Q: The target is a Cystobacterineae protein containing an archaeal/bacterial peptidase C-terminal domain. Its sequence is: MDIPAGRTQLRVHVTGAFQDTELRVKRGAVPTLTETRCAYGYSSQSMDCVVSAPAAGTWYVLLTGKYRGVTLTGMDQLTQAASGIEPILNGSRTRVPSGTGSHYYVVSVPDGAKSLQVSTVGIPKSTSGATNLYVRRGDAPVSTYDCASTISGSDDSCAFTNPQAGLWYIDAYGTSYNDIELRVLHE

The starting design is a 67-residue minibinder: KKKRIFSMYTFKIDEDGEIKPVEAVLVEIDEDGSVRETNEPMDNATLKKLGDGVFLLIIKLKDEDDN

Folding the sequences together gives this model.
């Protein structure tokens, strides 16, 4: 499938939310409470709205429920053609395409964050192959990195305390892997 | 000519239910394929509190006009 020029995705993600929160998204008007909710994320403490190939215009995301101590992150994304670096949202879980070699990602870490955790997990581990994880602030970890996790198997992690604000780049690398999930959380 | 590859925006809703905008990031690709972050004013996303436990995020998506 060719991905045309233009936006491939509009995504809104909430982390730290408790189970009594709901998101709804609609183009052109405020959603009603009878319209379909966005999905829960990968845990009961996150909510995720994803719109594929969103049309231009004004989009309305209605948040209802107990929103206290939460982080709301949104992104509009164009097709990555030249750089090969995929932007990801805080709190997201992203399937790494199976195969060989590197897949690069970037996440924005805001000023004042207390932690940044990046991990790869095989789902399931027994058949996922092996990956290495490299993380670098400021540029892709091609020749240098701020953290490398090269543990045998599919599971690797990098953790940072009081991470410097800015763009953090991630390389998920391996010679043969599938069913790998990349997880990113800054708090 | 530079191409935008994404814009990302973050808001916090604190323990008192008050909105704190945290970050807006525009990421661009240079002609040579280099990826750069720019910090530009957040002008395409607004979060409003409509009432207790009710918030509205308004996102303006423009047509792609720049590549």
């Amino acid at each position: 499938m060719d991905i045309p020029a233009g936006r491939t995705q509009l995504r809104v993600h909430v982390t730290g939310a408790f189970q009594d929160t709901e998101l709804r998204v609609k183009r052109g008007a405020v959603p009603t409470l009878t319209e379909t909710r966005c999905a829960y994320g990968y845990s009961s403490q996150s909510m995720d709205c994803v719109v594929s190939a969103p049309a231009a215009g004004t989009w309305y995301v209605l948040l209802t429920g107990k929103y206290r101590g939460v982080t709301l992150t949104g992104m509009d994304q164009l097709t990555q053609a030249a750089s090969g670096i995929e932007p990801i949202l805080n709190g997201s879980r992203t399937r790494v395409p199976s195969g060989t070699g590197s897949h690069y990602y970037v996440v924005s870490v805001p000023d004042g964050a207390k932690s940044l955790q990046v991990s790869t997990v095989g789902i399931p581990k027994s058949t996922s192959g092996a990956t290495n994880l490299y993380v670098r602030r400021g540029d892709a970890p091609v020749s240098t990195y701020d953290c490398a996790s090269t543990i045998s198997g599919s599971d690797d992690s990098c953790a940072f305390t009081n991470p410097q604000a800015g763009l953090w780049y991630i390389d998920a690398y391996g010679t043969s892997y599938n069913d790998i999930e990349l997880r990113v959380l800054h708090e | 000519k530079k191409k935008r590859i994404f814009s990302m925006y973050t808001f916090k809703i604190d323990e008192d239910g008050e909105i704190k905008p945290v970050e807006a990031v525009l990421v661009e690709i240079d002609e040579d394929g280099s990826v750069r972050e720019t910090n530009e004013p957040m002008d395409n996303a607004t979060l409003k509190k409509l009432g207790d436990g009710v918030f509205l995020l308004i996102i303006k998506l423009k047509d792609e006009d720049d590549n």

What does the site look like?

A: It is mostly beta strand. The binder's first strand pairs with the target backbone from Gly69 to Leu78, and its fifth strand and adjoining loop pair with the stretch from Gly57 to Gly65. All structures and binding effects here are computed, not measured.

Q: The starting design is our first reference. Binder Thr10 grazes target Thr71 to Thr73, while binder Ile59 rests on target Leu10 and pairs with the Trp59 backbone. Would T10Y with I59Q hurt the binder's grip?

A: Yes, binding is predicted to weaken greatly, and no reliable bound arrangement emerges. Polar glutamine may be a poor neighbour for target Leu10, but the tyrosine could also be responsible.

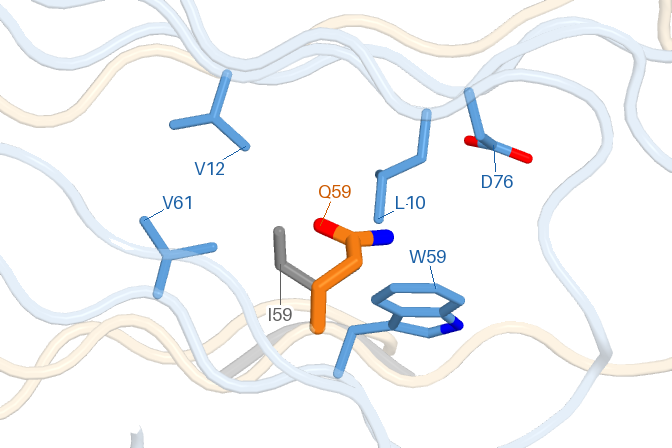
I59Q, with the old side chain gray, the new one orange, and target residues including Leu10, Trp59 and Val61 blue. Each close-up shows one of several predicted models, with close polar atoms joined by dashes; some don't hold up in repeat predictions, and the text doesn't count them.

Q: Binder Gly17 brushes target Tyr67, and binder Ile58 lies against target Tyr60. Would G17I with I58V disrupt binding?

A: Yes, predicted binding is weaker. Binder Val58 still meets target Tyr60, while binder Ile17 finds no steady partner, and binder Phe55 loses its packing against target Leu63. Either the loss of glycine's flexibility or the smaller valine could be the cost.

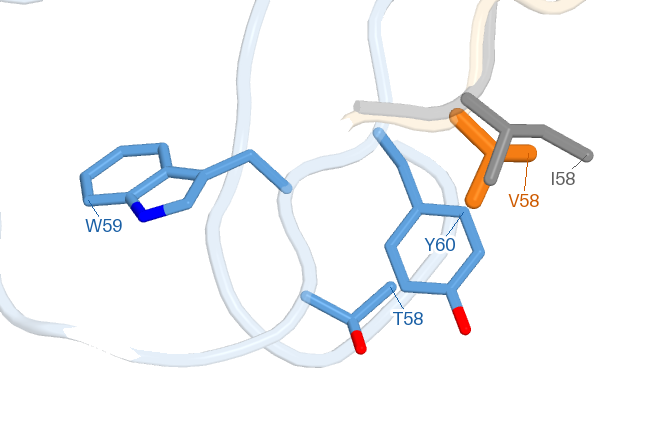
I58V beside target Thr58, Trp59 and Tyr60.

Q: Binder Leu57 sits among target Val12, Val61 and Leu72. Will L57W let the binder engage more strongly?

A: No, less strongly, according to the prediction. Tryptophan keeps those contacts and also reaches target Thr73 and Gly74, but neighbouring binder Leu56 loses target Leu62. The large ring probably crowds a patch that leucine already fits.

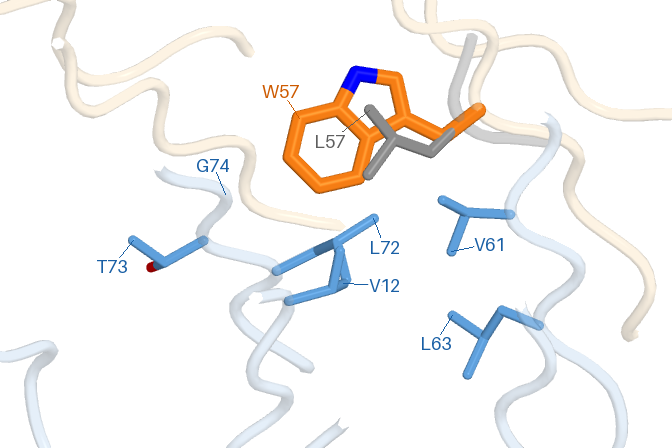
L57W among target Val12, Val61, Leu72, Thr73 and Gly74.

Q: Binder Ile13 leans on target Tyr67 and Val70, and binder Ile59 on target Leu10. Does I13F with I59L push affinity up or down?

A: Far down in the prediction, with no dependable placement of the binder. Phenylalanine may be too bulky beside target Tyr67, although this design cannot separate the mutations.

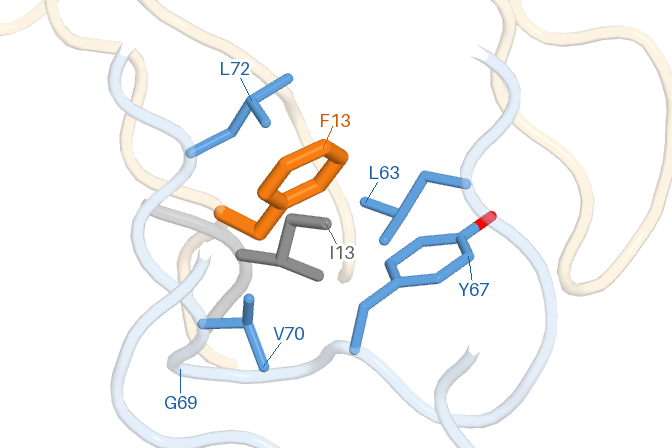
I13F near target Leu63, Tyr67, Val70 and Leu72.

Q: Back at binder Leu57, with its hydrophobic target neighbours Val12, Val61 and Leu72, would L57H hurt the grip?

A: Yes, it is expected to weaken binding severely, and the modelled complex is too uncertain to show new contacts. Histidine's polar ring would likely give up water without finding good hydrogen-bond partners among those side chains.

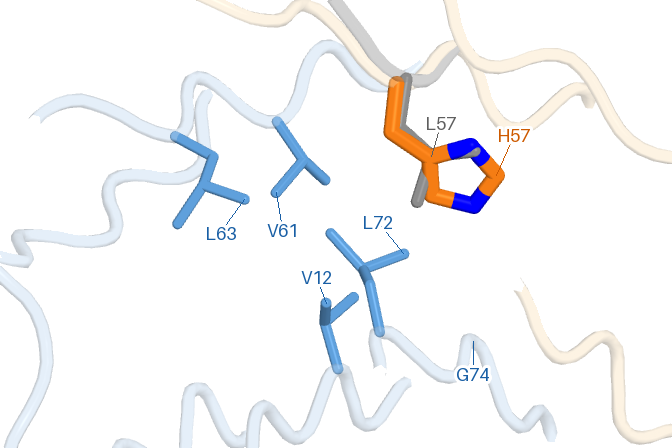
L57H amid target Val12, Val61, Leu63 and Leu72.

Q: Binder Gly53, in a loop, makes a backbone hydrogen bond with target Gly65. Would G53F disrupt binding?

A: Yes, the prediction is a major disruption, with no credible docked position. Glycine permits backbone angles and close approaches that other residues resist, and this loop may need that freedom.

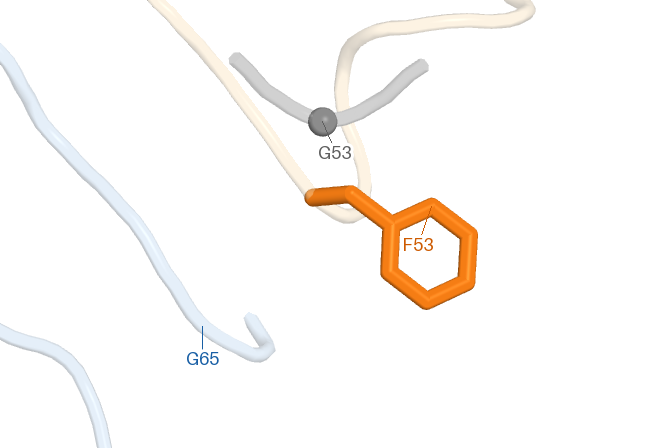
G53F next to target Gly65.

Q: Binder Thr10 only skims target Thr71 to Thr73, and binder Phe11 pairs with the backbone of target Leu72. Will T10L with F11I strengthen engagement?

A: No, predicted engagement is far weaker, and the binder's position is unresolved. The old contacts do not explain this, since both new residues could in principle keep the backbone pairing.

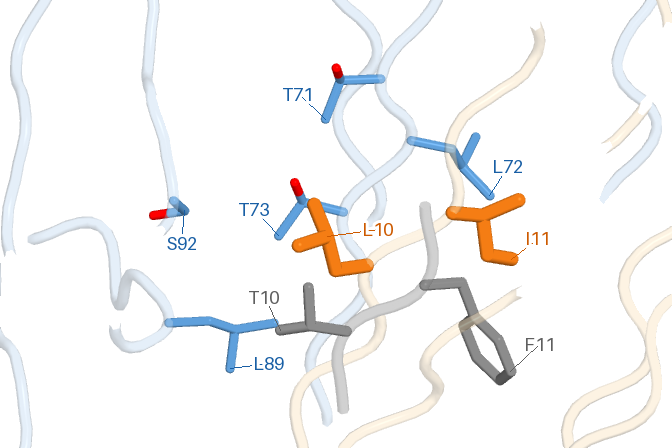
T10L and F11I near target Thr71, Leu72, Thr73 and Leu89.

Q: Binder Glu23 lies against target Pro110. Which way does E23Y move affinity?

A: Neither way, it seems from the prediction. Tyrosine keeps the proline contact and adds a hydrogen bond to target His186. That bond may merely replace one with water, and the mutation is not kept.

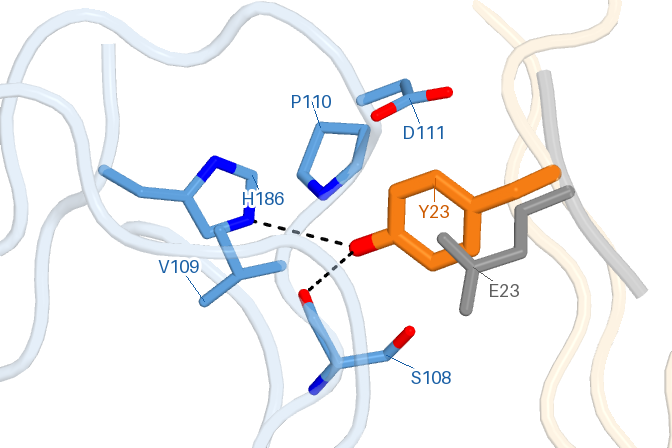
E23Y beside target Ser108, Pro110 and His186.

Q: Binder Leu61 nestles among target Arg7, Leu10, Pro54, Trp59 and Asp76, and binder Asp63 touches target Ala56. Would L61Q with D63Q loosen the grip?

A: Yes, modelled binding weakens. Binder Gln61 keeps its backbone bond to target Gly57 but packs only against target Ala56 and Trp59, while binder Gln63 hardly reaches that alanine. Losing leucine's hydrophobic fit is a plausible cause, though it is not isolated here.

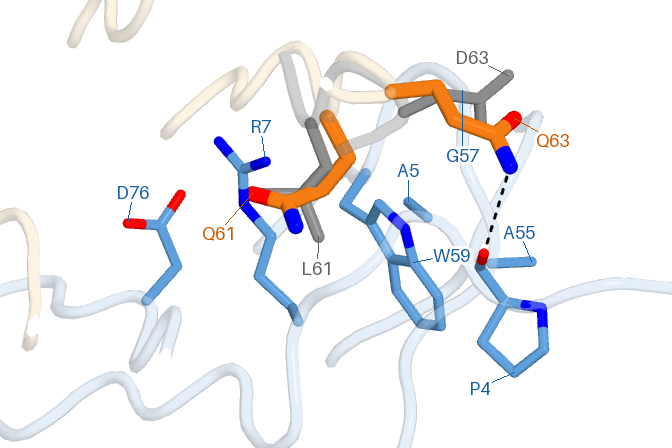
L61Q and D63Q near target Arg7, Gly57, Trp59 and Asp76.

Q: Binder Glu15, in a loop, makes glancing contact with target Arg68 and Gly69. Would E15A disrupt binding?

A: No, predicted binding looks undisturbed. Alanine makes a backbone hydrogen bond to target Arg68, and the glutamate side chain apparently contributes little. The starting design remains the reference.

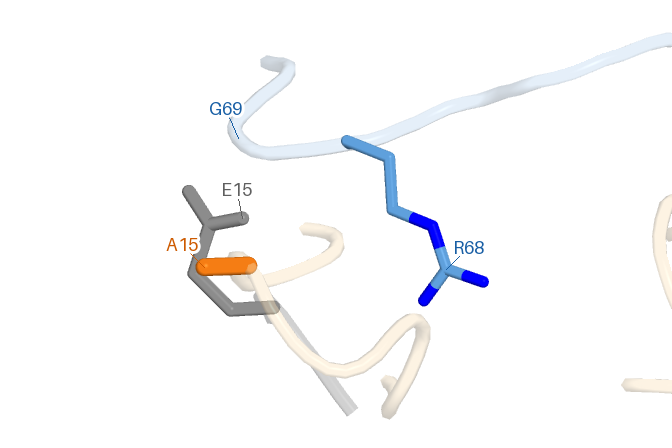
E15A beside target Arg68 and Gly69.

Q: Binder Phe55 presses against target Leu63 and Tyr67. Binder Glu64 touches target Ala5 and hydrogen-bonds to the Gly6 backbone. Will F55L with E64H let the binder engage more strongly?

A: Yes, more strongly in the prediction, and this design becomes the reference. Binder Leu55 keeps phenylalanine's partners, binder His64 just brushes target Leu78, and binder Lys12 gains a hydrogen bond to the target's Gly69 backbone. Leucine may fit more comfortably, or removing a negative charge may help; neither mutation can take sole credit.

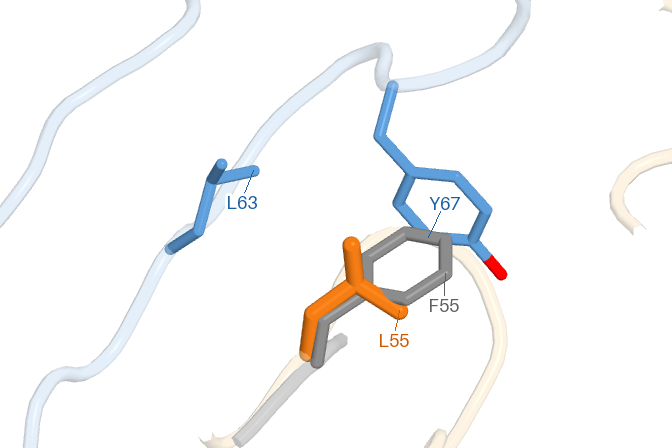
F55L against target Leu63 and Tyr67.

Q: Binder Ile59 still touches target Leu10 and pairs with target Trp59. Does I59L alone push affinity up or down?

A: Up, by the prediction, so it joins the reference. Leucine keeps the backbone bond but loses the contact with target Leu10, while binder Leu47 regains target Leu72. The contacts do not clearly explain the gain. It does suggest that I13F was the trouble in the earlier pairing, though the background differs.

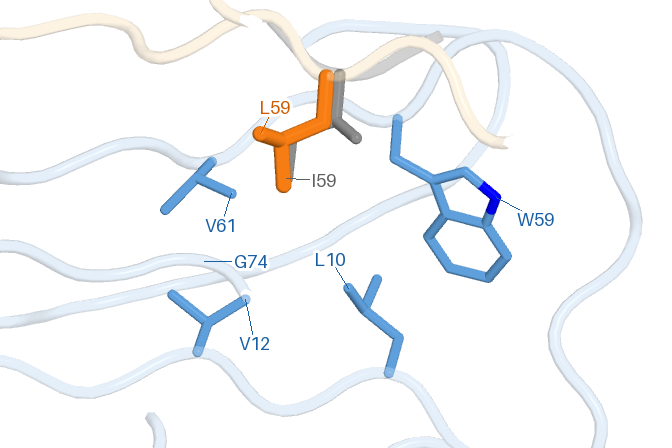
I59L near target Leu10, Val12, Trp59 and Val61.

Q: Binder Met8 now rests on target Thr73 and Met75, and binder Gly51 grazes target Tyr67. Would M8Y with G51L hurt the grip?

A: Yes, predicted binding falls sharply, and the binder shifts. Its Tyr8 meets target Met75, Leu89 and Leu167, while its Leu51 has no lasting contact. Binder Ile58 now pairs with target Val61, suggesting that extra bulk at either position makes the strand slip.

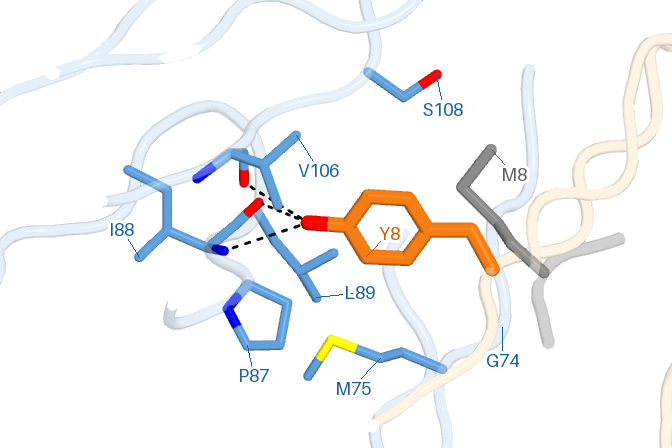
M8Y among target Met75, Pro87, Leu89 and Val106.

Q: Binder Leu55 contacts target Leu63 and Tyr67. Would L55Y disrupt binding?

A: Yes, computed binding is weaker. Tyrosine keeps those partners, but binder Glu15 and Asp16 lose backbone hydrogen bonds to target Arg68. Together with the F55L design, this hints that the spot accommodates leucine more easily than an aromatic ring.

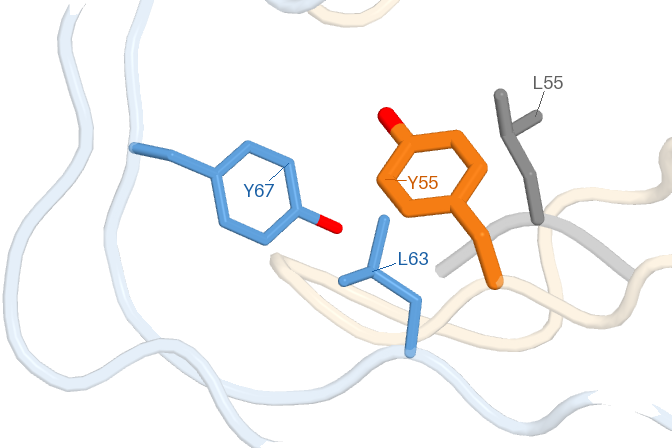
L55Y beside target Leu63 and Tyr67.

Q: Binder Val35, on the third strand, leans on target Tyr169. Will V35K strengthen engagement?

A: No, the binder is predicted to engage far less strongly. Lysine hydrogen-bonds to target Tyr169, but the binder moves: its Lys60 pairs with target Leu63, and its Gly53 lets go of target Gly65. A charge on this hydrophobic surface probably disfavors the original alignment.

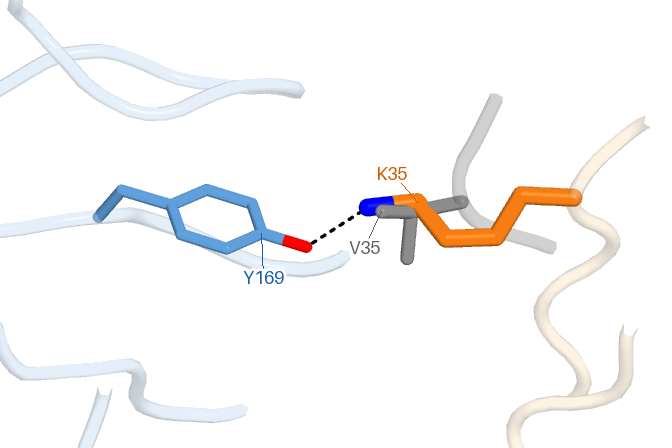
V35K next to target Tyr169.

Q: Binder Phe11 pairs with target Leu72, and binder Leu61 is tucked against target Leu10, Pro54, Trp59 and Asp76. Does F11Q with L61F move affinity up or down?

A: Steeply down in the prediction, leaving no trustworthy complex. The ring may overfill leucine's space, or the binder may need its Phe11. Both designs that replace Phe11 fare badly, but each carries another mutation.

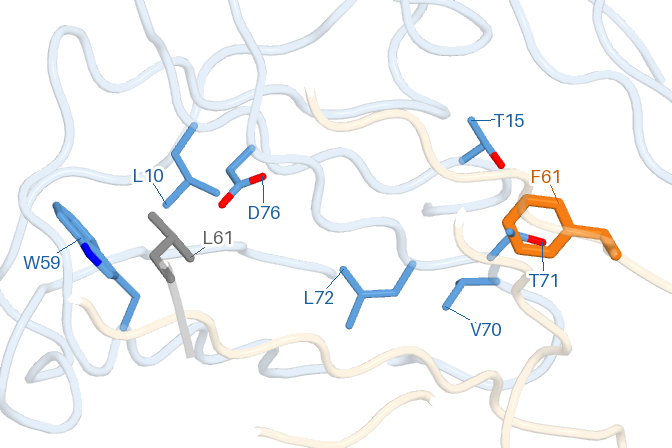
L61F overlaid on the reference's bound position, with target residues including Leu10, Trp59, Leu72 and Asp76.

Q: Binder Met8 lies on target Thr73 and Met75, while binder Thr46 has no consistent target contact. Would M8I with T46I hurt the grip?

A: Yes, binding is expected to weaken. Binder Ile8 keeps target Met75 but loses Thr73, and binder Ile46 still finds no partner. Methionine's flexible reach may matter, though an indirect effect of T46I remains possible.

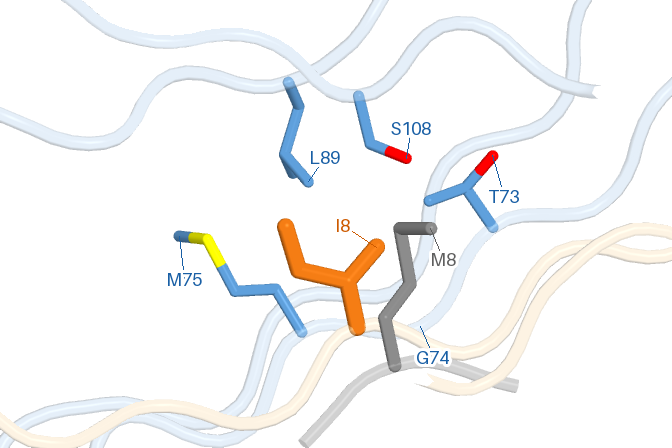
M8I near target Thr73, Met75 and Leu89.

Q: Binder Ile5 pairs with the backbone of target Leu78, and binder Val35 touches target Tyr169. Would I5L with V35L disrupt binding?

A: No, it enhances predicted binding, and both mutations are kept. The old contacts persist, while binder Leu5 adds packing against target Leu78, Ile85 and Pro87, and binder Leu35 reaches target Val106 and Leu167. Leucine branches farther from the backbone, which probably lets it cover more hydrophobic surface, though each mutation's share is unknown.

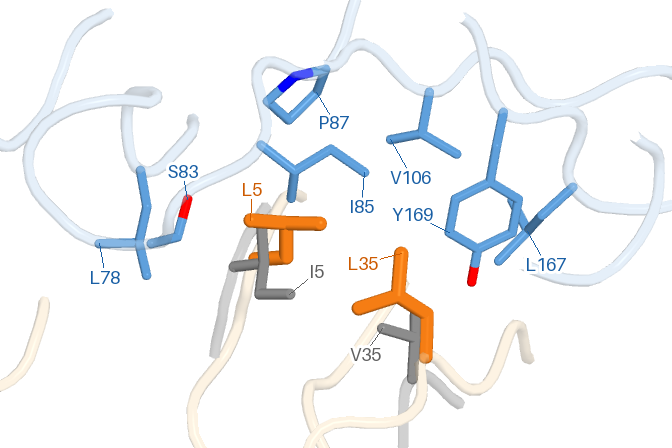
I5L and V35L with target Leu78, Ile85, Pro87, Val106, Leu167 and Tyr169.

Q: Which design is best overall?

A: The one carrying I5L, V35L, F55L, I59L and E64H, which is predicted to bind far better than the start: KKKRLFSMYTFKIDEDGEIKPVEAVLVEIDEDGSLRETNEPMDNATLKKLGDGVLLLILKLKDHDDN

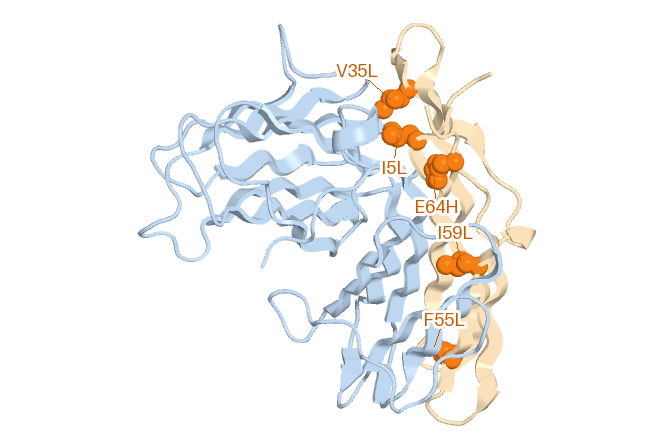
The final complex, with the target pale blue, the binder pale orange and the side chains that differ from the start as orange spheres.

Q: What does this target want from a binder?

A: The predictions favor backbone pairing along both target strands. Binder positions 5, 7, 9, 11 and 13 follow the target from Leu78 back to Gly69, and binder positions 53, 55, 57, 59 and 61 follow it from Gly65 back to Gly57.

On that framework, they favor medium-sized hydrophobic side chains. The clearest cases are leucine at binder positions 55, 57 and 59, each tested by a single mutation, as is the glycine at 53. Paired mutations give more tentative support to binder Leu5, Leu35 and Leu61, and to keeping Met8, Phe11 and Ile13. In the final model, binder Arg4 also forms a salt bridge with target Asp76, and binder His64 hydrogen-bonds to the same residue, though neither interaction is tested alone.

The predictions argue against aromatic rings at binder positions 53, 55 and 57, and against polar or charged groups facing hydrophobic patches, as at 35 and 57. An added contact is not enough by itself: the favored side chains fit the available space and leave the strands aligned.